Interviewer: The target is the transcriptional regulatory protein Ros from Hyphomicrobiales, possibly just one domain of it: MSSLGFSAVEVSSEPPKPFVTIKKSLADDHITCLFCGKAYKSLRRHIGAHHGQTPEDYRALWKLPDDYPMVAKEYSKKRSEIAIASGLGT

The starting antibody Fv, numbered sequentially along each chain, is: VH: QVQLVQSGAEVKKPGASVKVSCKASGYTFKYNSIHWVRQAPGQGLEWMGWINIFSGSTNYTQMFQGRVTMTRDTSISTAYMEVSRLRSDDTAVYYCARSYFSKSEGEIQYVWGKGTTVTVSS VL: QSALTQPPSASGSPGQSVTISCTGTSSDIGDYDYVSWYQQHPGKAPKLMIYEVSDRASGVPDRFSGSKSGNTASLTVSGLQAEDEADYYCSSFTSNDVLVFGGGTKLTVL

A model of the two together, with the target as the first chain:
Amino acid sequence: MSSLGFSAVEVSSEPPKPFVTIKKSLADDHITCLFCGKAYKSLRRHIGAHHGQTPEDYRALWKLPDDYPMVAKEYSKKRSEIAIASGLGT
Amino acid sequence: QVQLVQSGAEVKKPGASVKVSCKASGYTFKYNSIHWVRQAPGQGLEWMGWINIFSGSTNYTQMFQGRVTMTRDTSISTAYMEVSRLRSDDTAVYYCARSYFSKSEGEIQYVWGKGTTVTVSS
Amino acid sequence: QSALTQPPSASGSPGQSVTISCTGTSSDIGDYDYVSWYQQHPGKAPKLMIYEVSDRASGVPDRFSGSKSGNTASLTVSGLQAEDEADYYCSSFTSNDVLVFGGGTKLTVL
């Protein structure tokens, strides 16, 4: 009785479990989406397009640090250099 | 089953406001965003914006800034979209939609309401 | 402000293949893989067919395929059937965090 109700209620009433741990979500060349487990160079576009999330809302939902990156480390350096030249920040 | 049930058709005069509701069932409402898309008769789809249900934050297209308000009531799993200062060219079918990751399908799913017809005429 | 350009119409006979194009900018399509395709029959809500350029949504037959080259995404419908007659819209999530739709393509099955 309790195990049936417990398992069903907790899964349906709680936030989704992250697909991977926060540490495992960050790699040099990709970031893994905590919603769906797919890997992206730029997470911002994916979470906007498919999860309706701003970076701020994504960080708040998953209780991430305020500086949790939206672009993989390898691509963050390259995009920052391009953004400085064009006046676009990330 | 994930479903989005929208409120019924509305007829409004220019200058009035309309508020369309979108009730979600079959999933945990508070962790998804709801998109609003409209389609004028014989025309294409036009994205209006979204509301993040968890935070209440909104993202509106520039065309609708200042005229649209998107809200939600998590206690009844319902999102709302209100357009003020209606004009005849706001006549359209208004859809709510959401996306979610389906563990059973291993893929992103989009669910659309059936649409709410809003007619603005004098 | 970006717009996605689709041909207003396309046609083919049953069993043939038809390709519908969706052209934007590098910031809309070329640099990123967030193009989706929707099918809409008259009086119905749109139905997601393809997302992330080439991934089929659940229940969509493999005769629907998506691709991208440069700033142009394409939807190909092979083995054309009468039920494929519908309006088709591409969409993209742009660099300005805005979802945009193409103007739509009316596909006619002859």
């Amino acid at each position: 009785m309790s195990s049936l109700g417990f398992s069903a209620v907790e899964v349906s009433s709680e936030p989704p479990k992250p697909f991977v741990t926060i540490k495992k979500s960050l790699a040099d060349d990709h970031i893994t989406c905590l919603f769906c487990g797919k890997a992206y160079k730029s997470l911002r576009r994916h979470i906007g397009a498919h999860h309706g999330q701003t970076p701020e809302d994504y960080r708040a939902l998953w209780k991430l640090p305020d500086d949790y990156p939206m672009v993989a480390k390898e691509y963050s350096k390259k995009r920052s250099e391009i953004a400085i030249a064009s006046g676009l920040g990330t | 089953q994930v479903q989005l049930v929208q409120s019924g058709a509305e007829v409004k005069k220019p200058g009035a406001s309309v508020k369309v509701s979108c009730k979600a069932s079959g999933y945990t409402f508070k962790y998804n965003s709801i998109h609003w898309v409209r389609q004028a008769p014989g025309q294409g789809l036009e994205w209006m914006g979204w509301i993040n249900i968890f935070s209440g934050s909104t993202n509106y297209t520039q065309m609708f800034q200042g005229r649209v308000t998107m809200t939600r009531d998590t206690s009844i799993s319902t999102a709302y979209m209100e357009v003020s200062r209606l004009r005849s060219d706001d006549t359209a079918v208004y859809y709510c939609a959401r996306s979610y990751f389906s563990k059973s399908e291993g893929e992103i799913q989009y669910v659309w309401g059936k649409g709410t017809t809003v007619t603005v005429s004098s | 402000q970006s717009a996605l350009t689709q041909p207003p119409s396309a046609s083919g006979s049953p069993g043939q293949s038809v390709t519908i194009s969706c052209t934007g900018t590098s910031s809309d399509i070329g640099d990123y893989d967030y193009v989706s395709w929707y099918q809409q029959h008259p009086g119905k809500a749109p139905k997601l067919m393809i997302y992330e350029v080439s991934d089929r949504a659940s229940g969509v037959p493999d005769r629907f395929s998506g691709s991208k080259s440069g700033n142009t995404a394409s939807l190909t419908v092979s083995g054309l059937q009468a039920e494929d007659e519908a309006d088709y819209y591409c969409s993209s999530f742009t660099s300005n965090d805005v979802l945009v739709f193409g103007g739509g393509t009316k596909l006619t099955v002859l």

Designer: All structures and binding effects here are computed, and none comes from an experimental measurement.

Interviewer: What does light Phe93→Tyr do in CDR-L3?

Designer: Predicted binding is improved, and this becomes the current lead. Either ring lies against the target's helical Arg45, Gly48 and Ala49. Elsewhere, heavy Ser33, Trp50 and Asn52 gain hydrogen bonds to the target's backbone, while light Glu52 loses its salt bridge to target Lys38. The added hydroxyl has no evident partner, so it may help indirectly, by adjusting the fit.

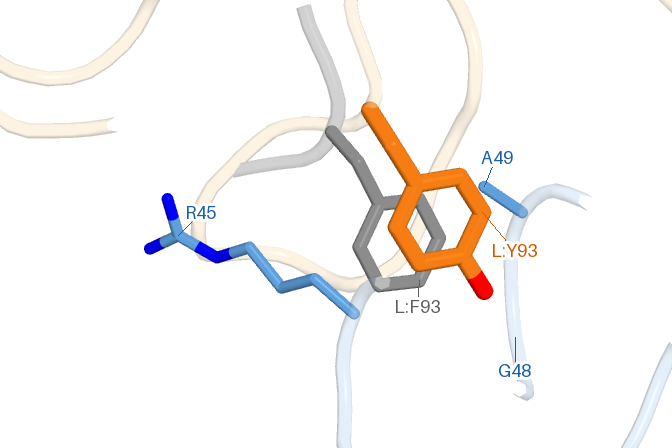
Light Phe93→Tyr beside target Arg45, Gly48 and Ala49, with the old side chain gray, the new one orange and the target's residues blue. Each close-up shows one of several predicted models, with close polar atoms joined by dashes; only those that persist from model to model count as bonds in the text.

Interviewer: How about heavy Asn32→Gln with light Tyr32→Phe, Tyr93→Phe and Thr94→Gly?

Designer: That variant ranks lower. Without its hydroxyl, light Phe32 in CDR-L1 cannot hydrogen-bond to target Arg45, and light Phe93 slips off that arginine. Heavy Gln32 and light Gly94 only graze the target. A looser hold on Arg45 is a plausible cause, though no substitution is isolated.

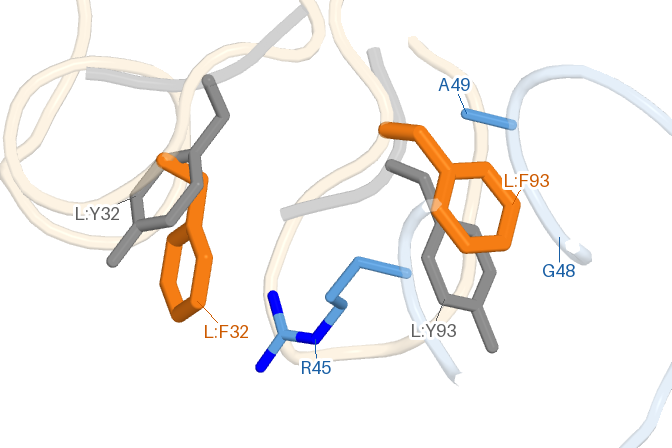
Light Tyr93→Phe and Tyr32→Phe with target Arg45, Gly48 and Ala49.

Interviewer: And heavy Tyr27→Arg, Ser102→Thr and Tyr110→Asn, plus light Ser95→Gly?

Designer: Predicted binding is reduced. Heavy Tyr110 in CDR-H3 hydrogen-bonds to the target's His50 and Ala49 backbone, whereas the shorter asparagine makes no lasting contact. The other new residues touch little or nothing. The pose also moves, and heavy Phe101 leaves target Phe19.

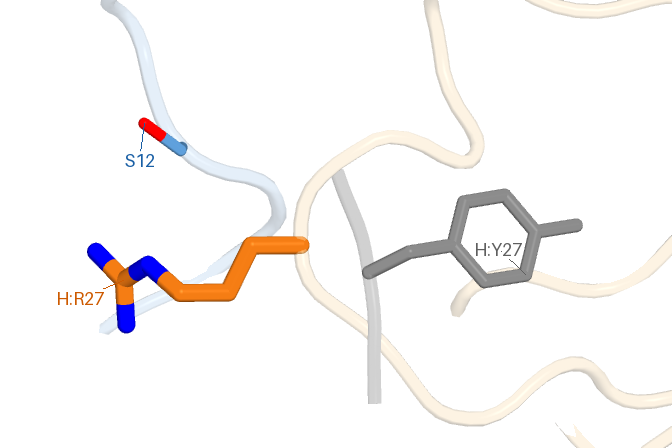
Heavy Tyr27→Arg near target Ser12, with the old binder laid onto the new pose.

Interviewer: What about light Ser95→Thr alone?

Designer: Predicted binding is essentially unchanged, so the current lead stays. Serine only brushes target Arg45, while threonine, with its extra methyl, rests against it. That added contact from CDR-L3 apparently counts for little.

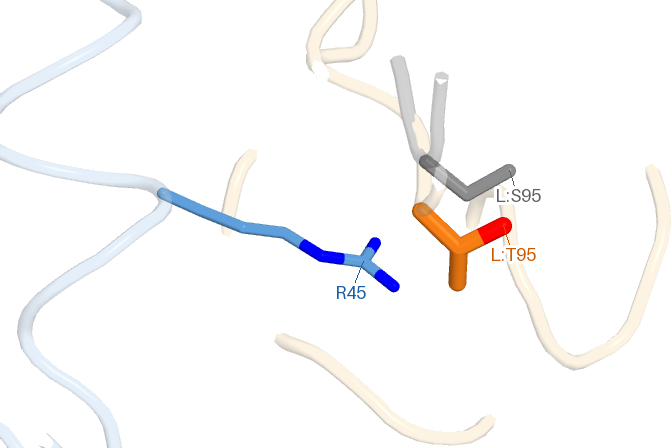
Light Ser95→Thr beside target Arg45.

Interviewer: And heavy Tyr27→Asn by itself, in CDR-H1?

Designer: It is a poorer predicted binder. Neither residue keeps in contact with the target, so direct contacts don't explain it. Yet the pose shifts, and heavy Trp50 loses its hydrogen bond to the backbone of target Gly48. The ring may support the shape of its own loop.

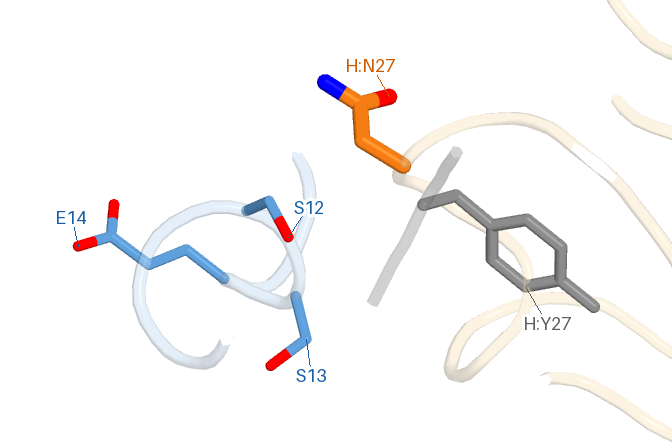
Heavy Tyr27→Asn with target Ser12, Ser13 and Glu14.

Interviewer: What happens with heavy Tyr27→Leu and Ser102→Tyr, plus light Thr94→Val?

Designer: The variant ranks far lower. Heavy Tyr102 reaches target Pro16, which serine does not, but the binder moves and neighboring heavy Phe101 comes off target Phe19. Heavy Leu27 has no stable contact, and light Val94 stays marginal. This fits a structural role for heavy Tyr27, without proving it.

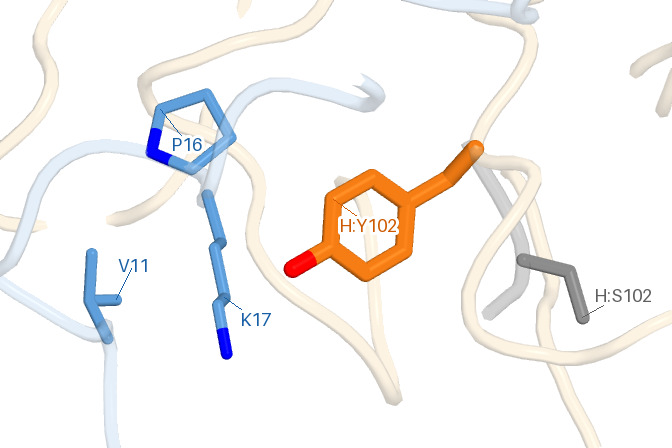
Heavy Ser102→Tyr with target Val11, Pro16 and Lys17.

Interviewer: How do heavy Thr28→Asn and Lys103→Tyr fare with light Ser36→Tyr and Tyr51→Arg?

Designer: Predicted binding is greatly reduced. There are new hydrogen bonds: heavy Asn28 to the backbone of target Ser12 and Glu14, heavy Tyr103 to that of target Lys17, and light Tyr36 to target His50. But light Tyr51, a framework residue that lies along target Lys38 and hydrogen-bonds to it, gives way to a positive charge. Heavy Glu107 also loses its salt bridge to that lysine. Repulsion may outweigh the gains.

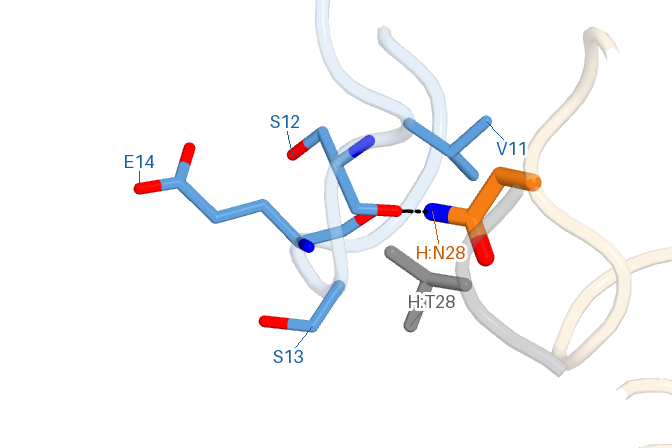
Heavy Thr28→Asn with target Val11, Ser12, Ser13 and Glu14.

Interviewer: What about heavy Ser33→Ala, Lys103→Arg and Tyr110→Ala, with light Tyr93→Phe?

Designer: This ranks lower. The alanines give up hydrogen bonds along the target's Ala49 to Gly52 stretch, and heavy Phe101 loses target Phe19 and Cys36 as the pose changes. Heavy Arg103 bonds to the backbone of target Lys17, and light Phe93 keeps its ring contacts while adding a backbone bond to target Arg45. Those gains seem insufficient.

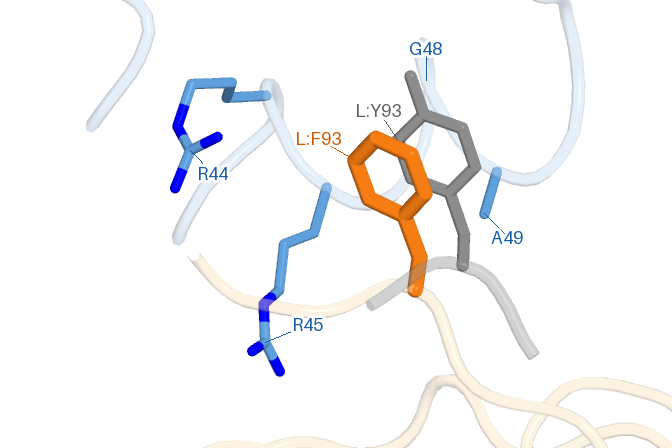
Light Tyr93→Phe with target Arg44, Arg45, Gly48 and Ala49.

Interviewer: And heavy Tyr31→Arg, Trp50→Gln and Ser55→His, with light Tyr93→His?

Designer: It is a much poorer predicted binder, with no reliable placement on the target, so the new contacts are unknown. In the current lead, heavy Tyr31 meets target Pro15 and Leu61, heavy Trp50 covers target Gly52 and Gln53, and heavy Ser55 hydrogen-bonds to target Asp57. Exchanging those large rings and light Tyr93 for more polar groups probably sacrifices too much close fit.

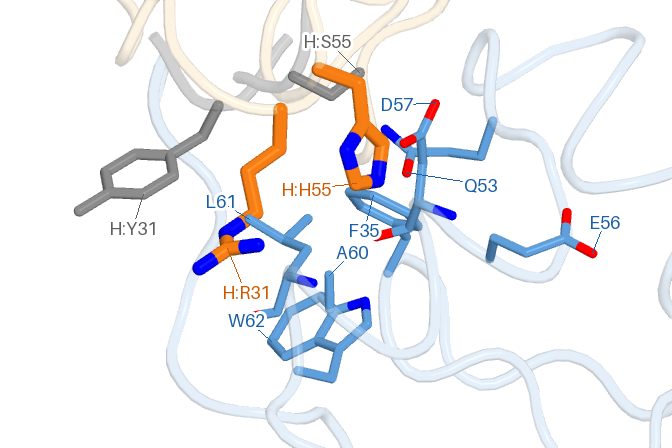
Heavy Tyr31→Arg and Ser55→His, laid onto the earlier design's pose, with target residues including Gln53, Asp57 and Leu61.

Interviewer: What does heavy Ser102→Leu do alone?

Designer: It ranks about level with the current lead, which stays. Neither side chain engages the target steadily. Heavy Phe101 picks up target Phe35, while heavy Glu107 loses its salt bridge to target Lys38, suggesting that this bridge is dispensable.

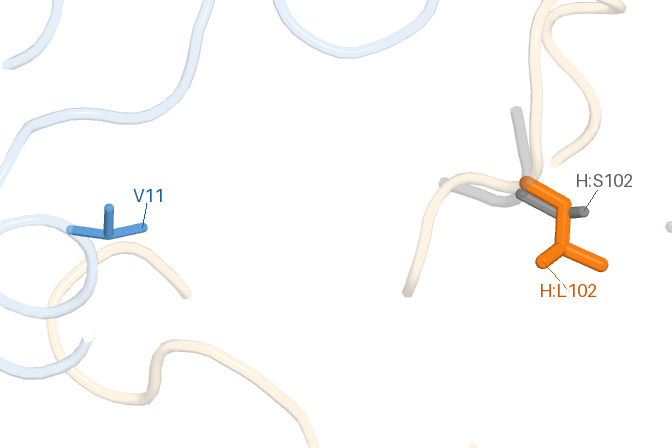
Heavy Ser102→Leu near target Val11.

Interviewer: And heavy Tyr110→Glu alone?

Designer: Predicted binding is reduced. Glutamate replaces none of tyrosine's bonds to target Ala49 and His50. In the altered pose, heavy Ser99 and Ile108 also let go of that histidine. CDR-H3 seems to need a hold on this part of the helix.

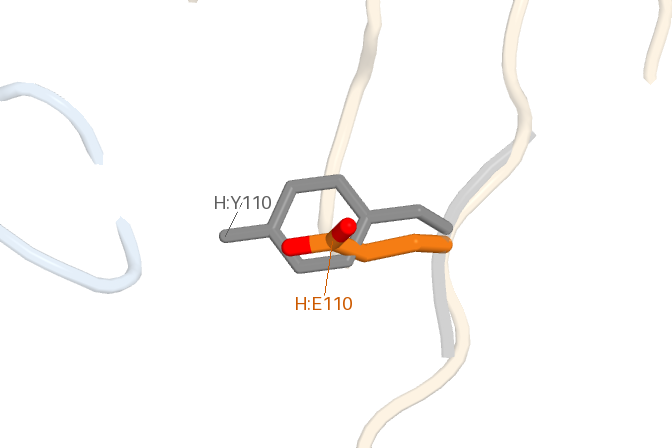
Heavy Tyr110→Glu, with the old binder laid onto the new pose and no target residue close enough to draw.

Interviewer: How about heavy Ser99→Gln and Tyr110→Ala, with light Tyr32→Asn and Ala57→Pro?

Designer: This is a better predicted binder and becomes the current lead. Heavy Ser99 bonds only to the backbone of target His50. In a shifted pose, the longer glutamine bonds to the target's His50 side chain and Ala49 backbone, just as heavy Tyr110 does in the previous lead. That may be why alanine is tolerated here, though the substitutions cannot be credited separately. Light Asn32 preserves the hydrogen bond to target Arg45, and light Pro57 has no steady contact.

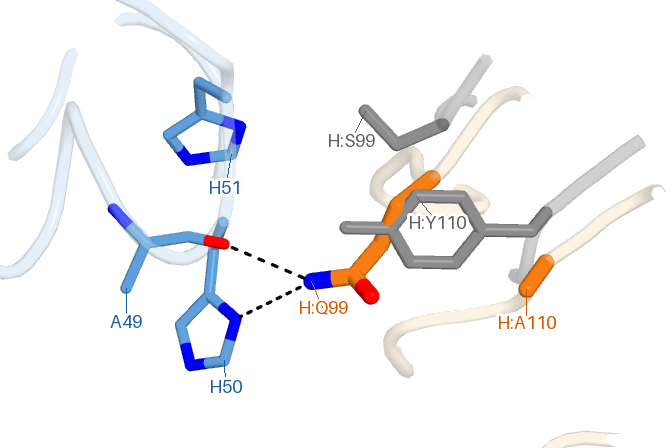
Heavy Ser99→Gln and Tyr110→Ala with target Ala49, His50 and His51.

Interviewer: What comes of heavy Asn52→Ser and Ser55→Asp, with light Tyr93→Ala?

Designer: Predicted binding is sharply reduced, and no dependable pose emerges. In the current lead's CDR-H2, heavy Asn52 hydrogen-bonds to target Gly52 and Gln53, and heavy Ser55 to target Asp57. Serine may fall short, aspartate would face a like charge, and light Ala93 has no ring to cover the helix. Any of these could contribute.

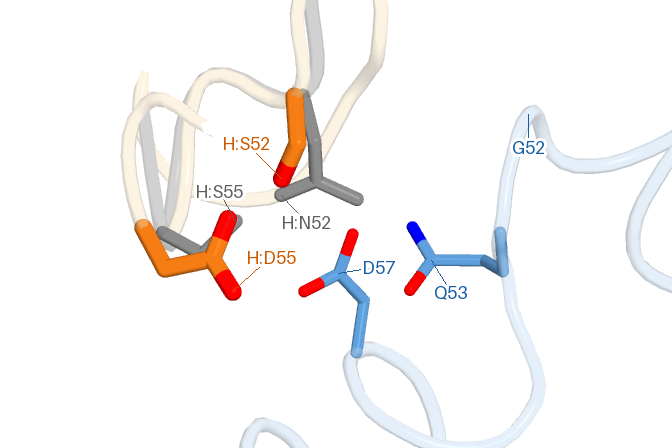
Heavy Asn52→Ser and Ser55→Asp, laid onto the earlier design's pose, with target Gly52, Gln53 and Asp57.

Interviewer: And heavy Thr28→Ile, Tyr31→Arg and Phe101→Leu, with light Tyr34→Arg?

Designer: The variant ranks much lower, again without a trustworthy pose. Heavy Thr28 is peripheral, but heavy Tyr31 sits against the target's prolines and Leu61, and heavy Phe101 against target Cys36. Light Tyr34 spans target Arg45, His46, Ala49 and His50, so arginine there would trade a broad ring for a charge that Arg45 may repel.

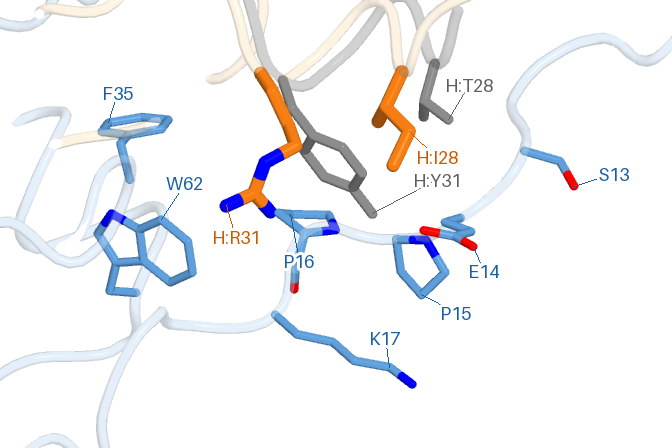
Heavy Tyr31→Arg and Thr28→Ile, laid onto the earlier design's pose, with target residues including Glu14, Pro15, Pro16 and Lys17.

Interviewer: What about heavy Tyr31→Glu, Ser55→Arg and Lys103→Arg?

Designer: Predicted binding is improved, making this the current lead. Heavy Arg55 replaces serine's hydrogen bond to target Asp57 with a salt bridge and stretches along target Glu56 and Ala60, a natural match for this acidic helix. Heavy Arg103 keeps lysine's bond to the target's Lys17 backbone and adds contact with Phe19. Heavy Glu31 gives up target Pro15 and Leu61, retains Pro16, and bonds through its backbone to target Gln53. The pose shifts, costing heavy Gln99 and light Glu52 their hydrogen bonds to target His50. Which substitution helps most is unresolved.

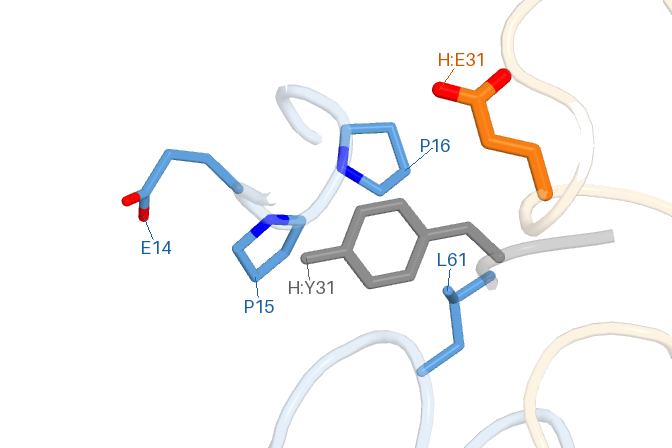
Heavy Tyr31→Glu with target Glu14, Pro15, Pro16 and Leu61.

Interviewer: Which design is best overall?

Designer: That last one ranks far above the start, with moderate confidence in its predicted interface. It carries heavy Glu31, Arg55, Gln99, Arg103 and Ala110, and light Asn32, Pro57 and Tyr93: VH: QVQLVQSGAEVKKPGASVKVSCKASGYTFKENSIHWVRQAPGQGLEWMGWINIFRGSTNYTQMFQGRVTMTRDTSISTAYMEVSRLRSDDTAVYYCARQYFSRSEGEIQAVWGKGTTVTVSS VL: QSALTQPPSASGSPGQSVTISCTGTSSDIGDNDYVSWYQQHPGKAPKLMIYEVSDRPSGVPDRFSGSKSGNTASLTVSGLQAEDEADYYCSSYTSNDVLVFGGGTKLTVL

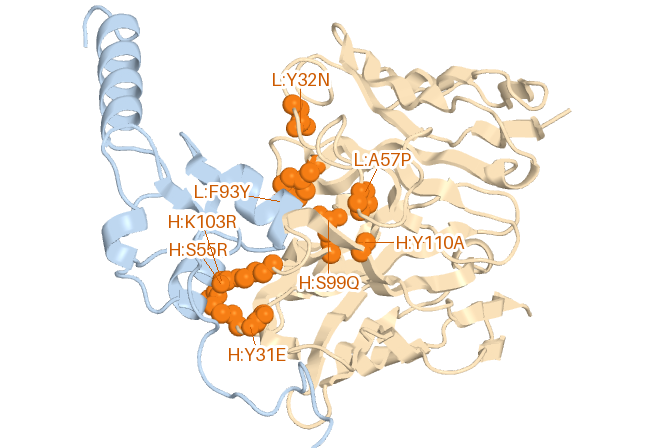
The whole final complex, with the target pale blue, the binder pale orange and side chains that differ from the start as orange spheres.

Interviewer: So what does this target want from a binder?

Designer: The predictions favor aromatic cover over the target's helix from Arg45 to His50, supplied by light Tyr34, light Tyr93 and heavy Trp50. Only light Tyr93 is shown to help on its own. The preferred designs also keep polar partners: light position 32 for target Arg45, light Asp97 for target Arg44, and heavy Tyr110 or Gln99 for the target's Ala49 backbone.

Around the target's Gly52 to Leu61, they favor heavy Ser33 and Asn52 for hydrogen bonds, heavy Phe54 for nonpolar contact, and a long, positive heavy Arg55 facing Asp57. Heavy Phe101 and Arg103 meet the target's loops.

They disfavor replacing heavy Tyr27, removing heavy Tyr110's bonds without a substitute, and stripping several interface rings at once. Like charges facing target Lys38, Arg45 or Asp57 also look risky, although that evidence comes only from combined substitutions.